Biochemist: How does a small protein grip a surface crowded with lysines and arginines, with only a few nonpolar patches between them? That is the problem posed by this OmpR/PhoB-type domain-containing protein from Clostridia.

The target is: MPEKPKVYIQTFYGFDVFVNGRVIYFPSKKSKELLAILVNQRGGSVSLAQVVHILYGNIKESTAKKNIRVVYHRLRRTLEEYGCEEMLIHKRGIFSVHTEWFECDLYEFVKGNETYMTAYTGTYMAEYPWASATIPYLDKIYARMNDNDKTRREIYSEEWIG

The starting 63-residue minibinder is: MSEELLDKVYKDEDLSHEEYDELFDLFLEKQGLGDTEKGVNAFQDFVVNASDYSKEVIDKIFS

A model of the two together, with the target as the first chain:
Amino acid sequence: MPEKPKVYIQTFYGFDVFVNGRVIYFPSKKSKELLAILVNQRGGSVSLAQVVHILYGNIKESTAKKNIRVVYHRLRRTLEEYGCEEMLIHKRGIFSVHTEWFECDLYEFVKGNETYMTAYTGTYMAEYPWASATIPYLDKIYARMNDNDKTRREIYSEEWIG
Amino acid sequence: MSEELLDKVYKDEDLSHEEYDELFDLFLEKQGLGDTEKGVNAFQDFVVNASDYSKEVIDKIFS
């Protein structure tokens, strides 16, 4: 039996999770946002303090821990309903995602996949103001690829005209 | 709700994922809320403030 559903995570324009081709519903907006934070780190570790700051700003440490425990519980439960909770990693107050568990437009774009290069129009996780900090990085990748193409065409043009 | 789960709630003890599932479902039922943003936020507020509630208040919430 298949143990792993087909998961695609869209980050260009807005943030959505598709399981077996269907967008899934997150009853908890904070839980959906937590997943977006982790996806944005591309498998890198995110500390409790970072998550708290992004989702809640400055709050008491005890309140912060309780808030995140509930948010994470809700995220995990939602993913369990679709059989994809194993993408989540949580150990010693560190959160991340198993990037091999799903396909992601951001990740393919960073790898240089031309299909996803045409999908990028400068908009990224529009629901989340904090995600705008990633846009300059994406714009630089996009520009470098266009510059590489332009340089190759200019070299061929010089030889051909010659 | 099991007496064991309720006792953990009174003591503000850490819950397992399965214990959170049970508590969440019962909270929604007793408060007449759905598994929606409103219900989730209400549960969040309850858990965050649970250590401030008396046993009597908690009993009323789950009665």
């Amino acid at each position: 039996m298949p143990e792993k559903p087909k998961v695609y995570i869209q980050t260009f324009y807005g943030f959505d999770v598709f399981v077996n081709g269907r967008v899934i519903y997150f009853p908890s907006k904070k839980s959906k946002e937590l997943l977006a934070i982790l996806v944005n780190q591309r498998g890198g570790s995110v500390s409790l303090a970072q998550v708290v700051h992004i989702l809640y700003g400055n709050i008491k440490e005890s309140t912060a821990k309780k808030n995140i425990r509930v948010v994470y519980h809700r995220l995990r439960r939602t993913l369990e309903e679709y059989g994809c909770e194993e993408m989540l990693i949580h150990k010693r107050g560190i959160f991340s995602v198993h990037t091999e568990w799903f396909e992601c437009d951001l990740y393919e774009f960073v790898k240089g996949n031309e299909t996803y290069m045409t999908a990028y129009t400068g908009t990224y996780m529009a629901e989340y103001p904090w995600a705008s900090a990633t846009i300059p990085y994406l714009d630089k990748i996009y520009a470098r690829m266009n510059d590489n193409d332009k340089t190759r065409r200019e070299i061929y043009s010089e030889e051909w005209i010659g | 709700m099991s007496e064991e789960l309720l006792d953990k709630v009174y003591k503000d003890e850490d819950l397992s994922h399965e214990e959170y599932d049970e508590l969440f479902d019962l909270f929604l039922e007793k408060q007449g809320l759905g598994d929606t943003e409103k219900g989730v936020n209400a549960f969040q507020d309850f858990v965050v403030n649970a250590s401030d509630y008396s046993k009597e208040v908690i009993d009323k919430i789950f009665s």

Structural biologist: All structures and binding effects here are computed, not measured. Binder helices 2 and 3 lie against the target's helical stretch from K66 to E81 and its loop around P27. Each step mutates the baseline, the best binder so far.

Biochemist: Does D12Y with L15E help or hurt binding?

Structural biologist: It hurts badly in the prediction, leaving no reliable pose. Loop residue D12 forms a salt bridge with target K66, which tyrosine cannot replace. L15 has no steady contact, but either mutation could be responsible.

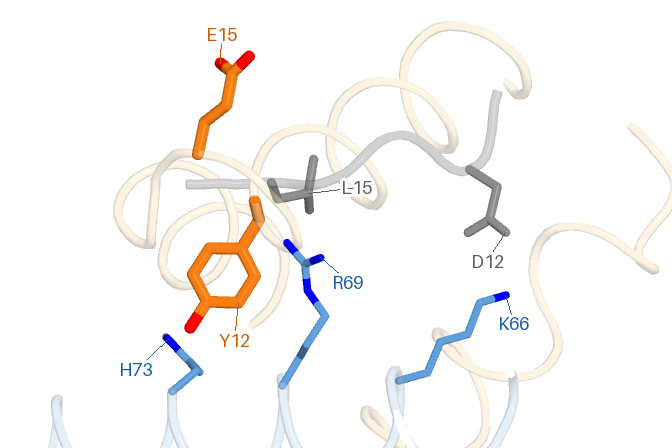
D12Y and L15E overlaid on the earlier pose near target K66, R69 and H73, with old side chains gray, new ones orange and target residues blue. Here and below, any dashes link polar atoms that lie close in one sampled model; only those that persist from model to model count as bonds in the text.

Biochemist: Tighter or looser after D21T?

Structural biologist: Predicted tighter, so T21 enters the baseline. In helix 2, aspartate hydrogen-bonds to target H73 and pairs with target R77, but sits near the target's acidic E80. Threonine simply packs against R77. Relief of that repulsion may outweigh the lost bonds, including binder D25's bridge to R77.

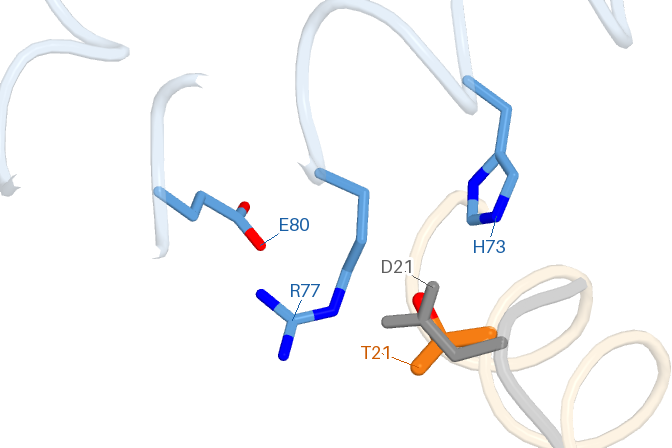
D21T beside target H73, R77 and E80.

Biochemist: Does binding go down with V40E?

Structural biologist: Yes, predicted binding falls. In helix 3, valine rests against target P27. Glutamate instead bonds to target S28 and R74, while binder D12 loses its bridge. The new polar contacts apparently don't repay those losses.

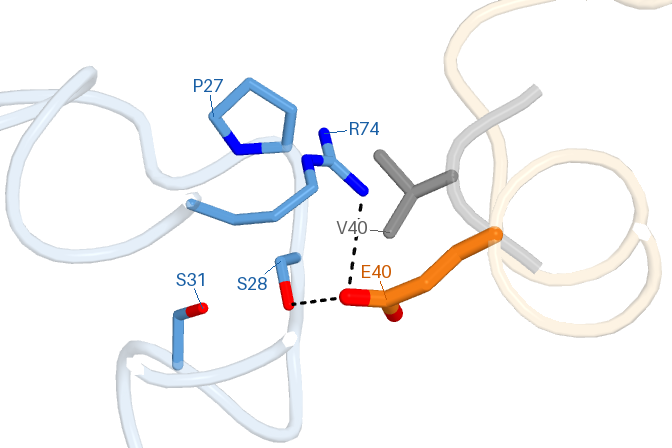
V40E near target P27, S28 and R74.

Biochemist: How would you classify Y20D with V40L?

Structural biologist: As a large predicted decrease, with no dependable pose. Aspartate removes the helix 2 ring lying against target H73, and leucine changes the shape offered to target P27. Their effects can't be separated.

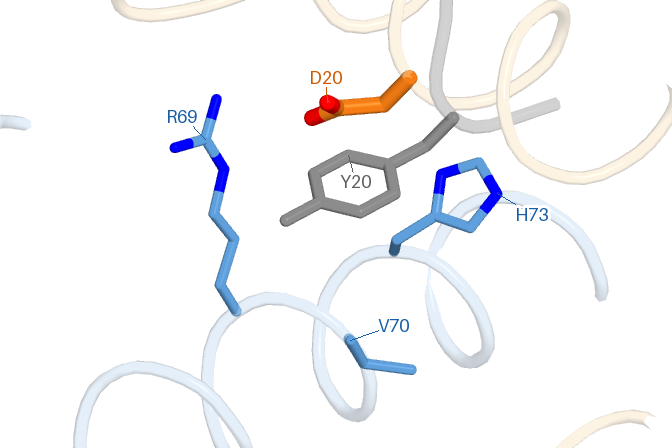
Y20D near target R69, V70 and H73.

Biochemist: Would D14S with T21S raise or lower binding?

Structural biologist: Lower it sharply, most likely; the model finds no convincing placement. Serine cannot keep loop residue D14's salt bridge to target R69, and at 21 it lacks a methyl group for packing against target R77.

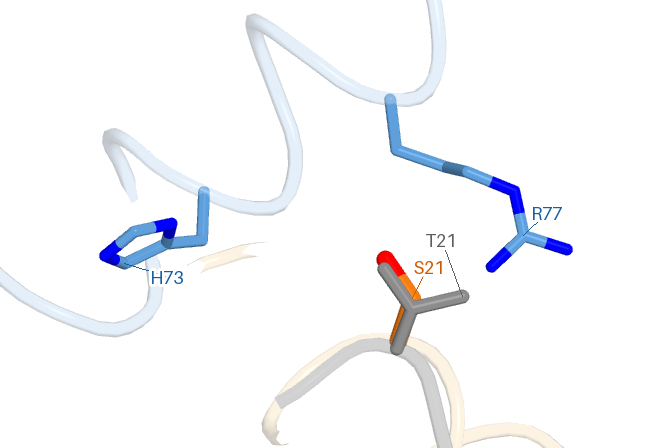
T21S beside target H73 and R77.

Biochemist: Does T36Y help or hurt?

Structural biologist: It is predicted to hurt greatly. This loop threonine only grazes target P27. With tyrosine the binder docks differently, packing against target Y137 and K140 and hydrogen-bonding to R144. The old contacts don't explain that shift.

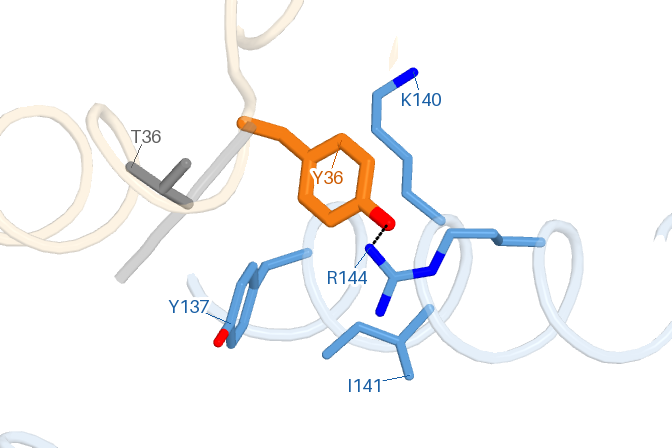
T36Y near target Y137, K140 and R144, with the old binder overlaid on the new pose.

Biochemist: Is T21S with D35N tighter or looser?

Structural biologist: Looser, as modelled. Serine hardly reaches target R77. In the loop, asparagine stays against target P27 and escapes repulsion from E81, but gives up the salt bridge to R74. Either loss could matter.

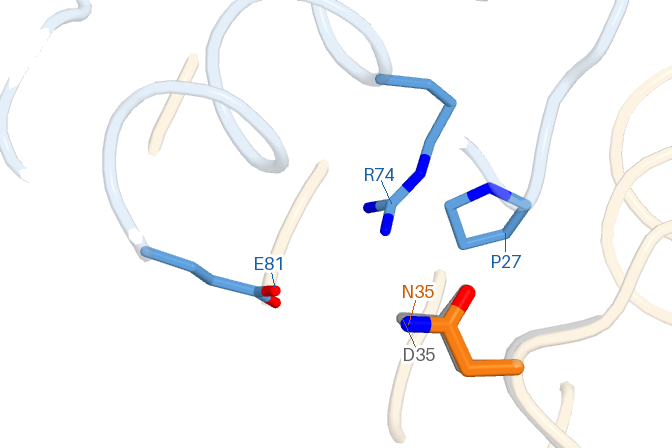
D35N near target P27, R74 and E81.

Biochemist: Does binding drop after Y20E with Q44N?

Structural biologist: Yes, steeply in the prediction, and no pose is trustworthy. The ring against target H73 goes. In helix 3, Q44 hydrogen-bonds to target Y56 and N67 and touches V70, and the shorter asparagine may not reach them.

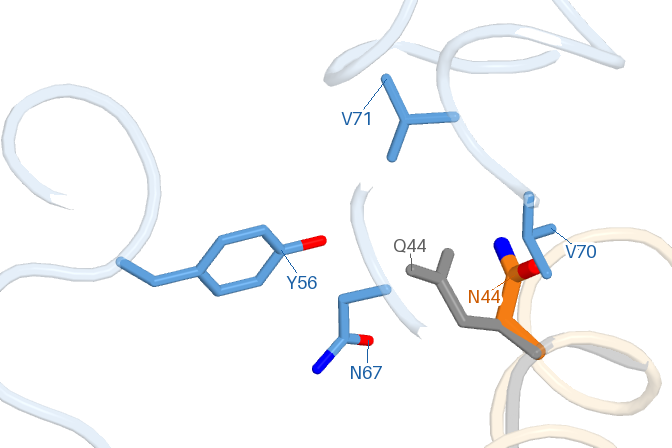
Q44N overlaid on the earlier pose near target Y56, N67 and V70.

Biochemist: Is binding increased, decreased or unchanged by H17N with V40I?

Structural biologist: Greatly decreased, computationally. In helix 2, H17 nestles against target H73, R76, R77 and E80, hydrogen-bonding to E80. Asparagine trades all that for a hydrogen bond to target R69, and binder D14 loses its bridge there. Isoleucine adds packing against target S28 and R74, evidently without compensating.

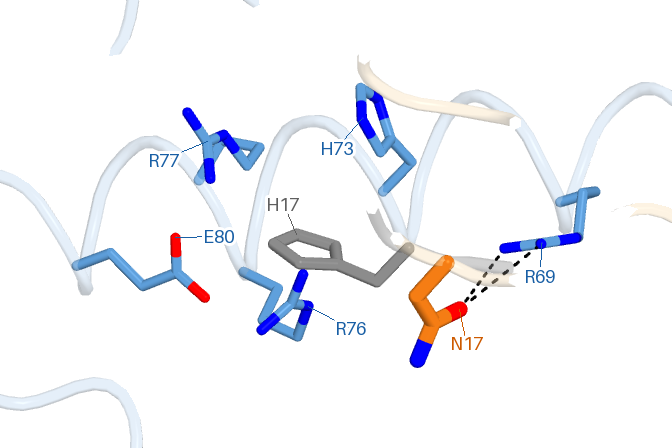
H17N near target R69, H73, R76, R77 and E80.

Biochemist: Should D12Y with F24W raise or lower binding?

Structural biologist: Lower it a great deal, by prediction. In helix 2, tryptophan extends phenylalanine's contact with target R74 to V70 and H73. But Y12 abandons target K66, and binder H17 slips off target R77. More packing at 24 doesn't secure a gain.

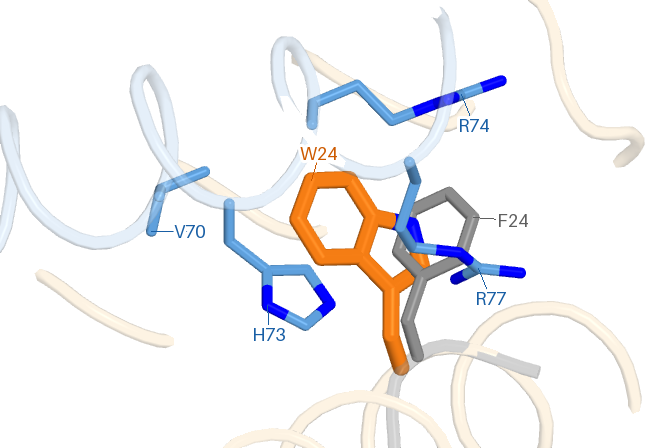
F24W near target V70, H73 and R74.

Biochemist: Do H17Y and F24E help or hurt?

Structural biologist: They help predicted binding, and both join the baseline. Tyrosine preserves histidine's contacts. Where phenylalanine only leaned on target R74, glutamate forms salt bridges with R74 and R77, and binder D25 regains its bridge. Charge pairing is a plausible reason, though neither mutation appears alone.

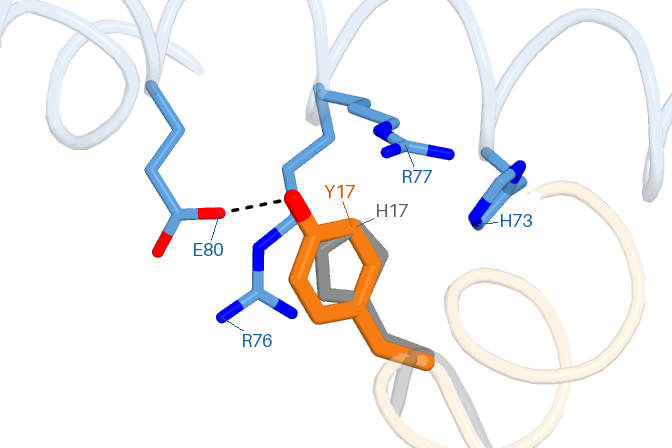
H17Y beside target H73, R76, R77 and E80.

Biochemist: Tighter or looser with D12Q and V40Q?

Structural biologist: Much looser, in the model. Neutral Q12 merely brushes target K66. Q40 keeps target P27 and R74 but loses S28, and binder T21 loses its current hydrogen bonds to target H73.

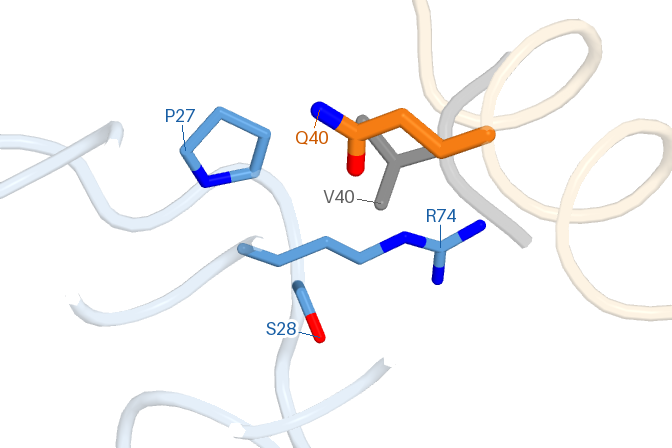
V40Q near target P27, S28 and R74.

Biochemist: Does binding fall with S2N and T21D?

Structural biologist: Yes, a large fall is predicted. Position 2 makes no steady contact either way. D21 bridges to target R76 and R77 but again sits near E80, and binder Y17 loses its hold on R77 and E80. That fits the idea that an acid is costly here.

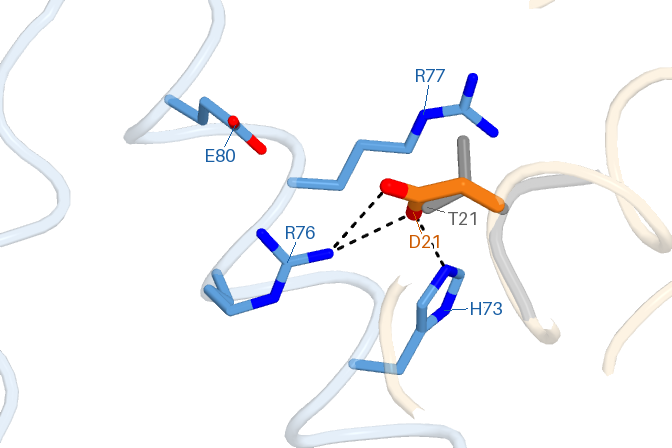
T21D near target H73, R76, R77 and E80.

Biochemist: How do you classify Y17H with V48I?

Structural biologist: Predicted binding increases, and the baseline takes both. Histidine keeps the ring contacts and adds a hydrogen bond to target H73. In helix 3, valine packs against target K66 and N67; isoleucine keeps N67, while it and binder V47 gain backbone hydrogen bonds to K66. The credit can't be divided.

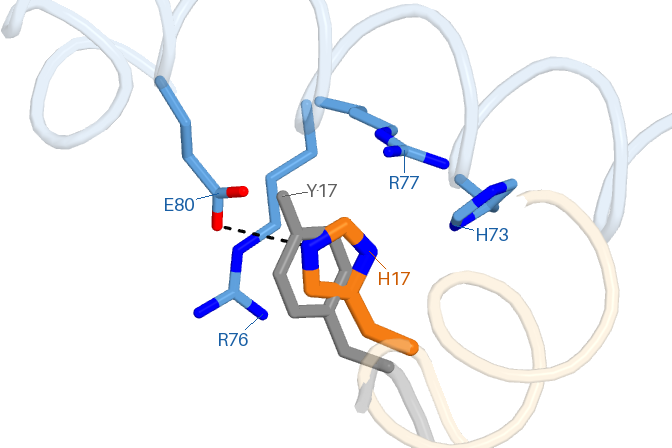
Y17H beside target H73, R76, R77 and E80.

Biochemist: Would L15N with F43Y raise or lower binding?

Structural biologist: The expectation is a large drop. Position 15 still has no steady contact, and helix 3's ring at 43 still lies against target V70. Yet binder D12 and D14 both lose their salt bridges. Perhaps leucine supports their loop, or the added hydroxyl shifts the fit.

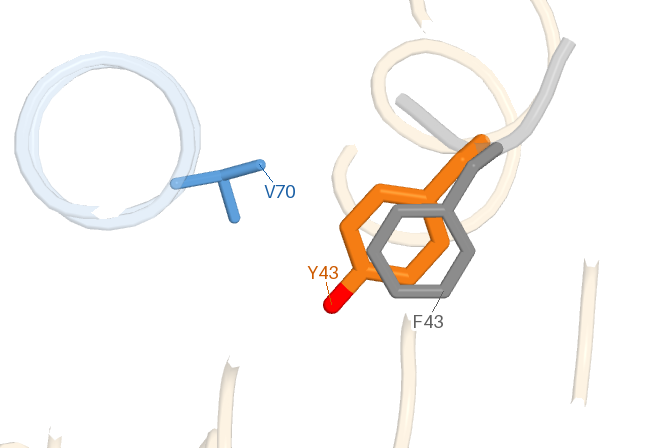
F43Y beside target V70.

Biochemist: Does Y20R with E24M help or hurt?

Structural biologist: It hurts severely, by prediction, with no credible pose. Arginine puts positive charge where tyrosine covers target R69, V70 and H73. Methionine cannot keep the bridges to target R74 and R77.

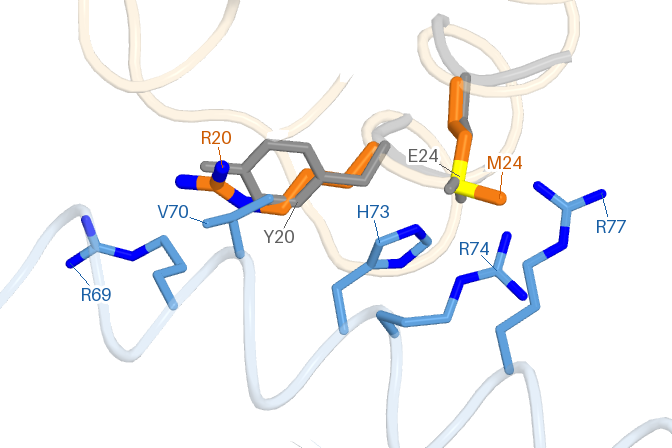
Y20R and E24M overlaid on the earlier pose near target R69, V70, H73, R74 and R77.

Biochemist: Tighter or looser after I48T?

Structural biologist: Neither, really; predicted binding is about level, and I48 stays. Threonine loses the backbone bond to target K66 but still packs against N67, suggesting that either branched side chain serves.

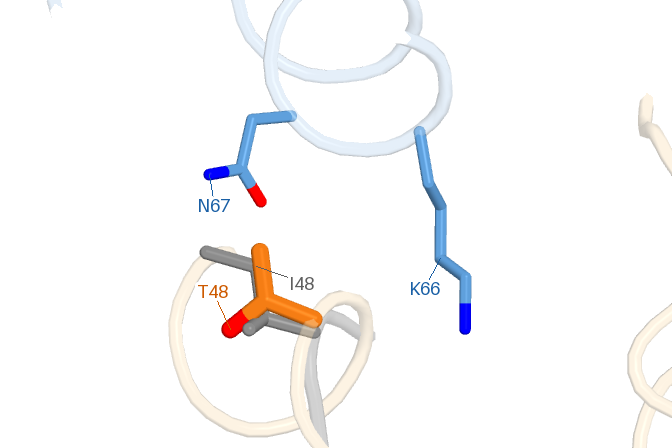
I48T beside target K66 and N67.

Biochemist: Which design is best overall?

Structural biologist: The one carrying D21T, F24E and V48I. Its modelled interface is confident, and its predicted binding is far better than the start's.

Its sequence is: MSEELLDKVYKDEDLSHEEYTELEDLFLEKQGLGDTEKGVNAFQDFVINASDYSKEVIDKIFS

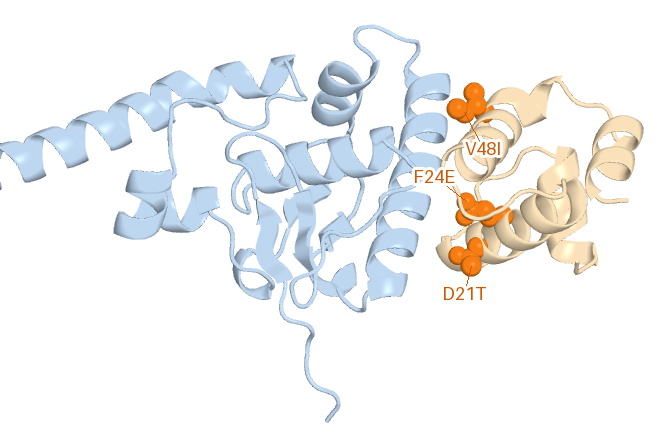
The final complex, with the target pale blue, the binder pale orange and side chains that differ from the start as orange spheres.

Biochemist: So what does this target want?

Structural biologist: The predictions favor acids placed against its positive charges: binder D12 at K66, D14 at R69, E24 at R74 and R77, D25 at R77 and D35 at R74. They favor rings at binder 17 and 20 around target H73, and neutral threonine at 21. In helix 3, they favor keeping V40 against target P27, F43, Q44 and V47 around target V70, and a branched residue at 48.

They disfavor an acid at binder 21 or 40, and tyrosine at 36. Removing the loop acids, replacing L15 or putting charge at 20 also looks risky, though that evidence comes from paired mutations. Even on this basic surface, an extra salt bridge is no guarantee of better predicted binding.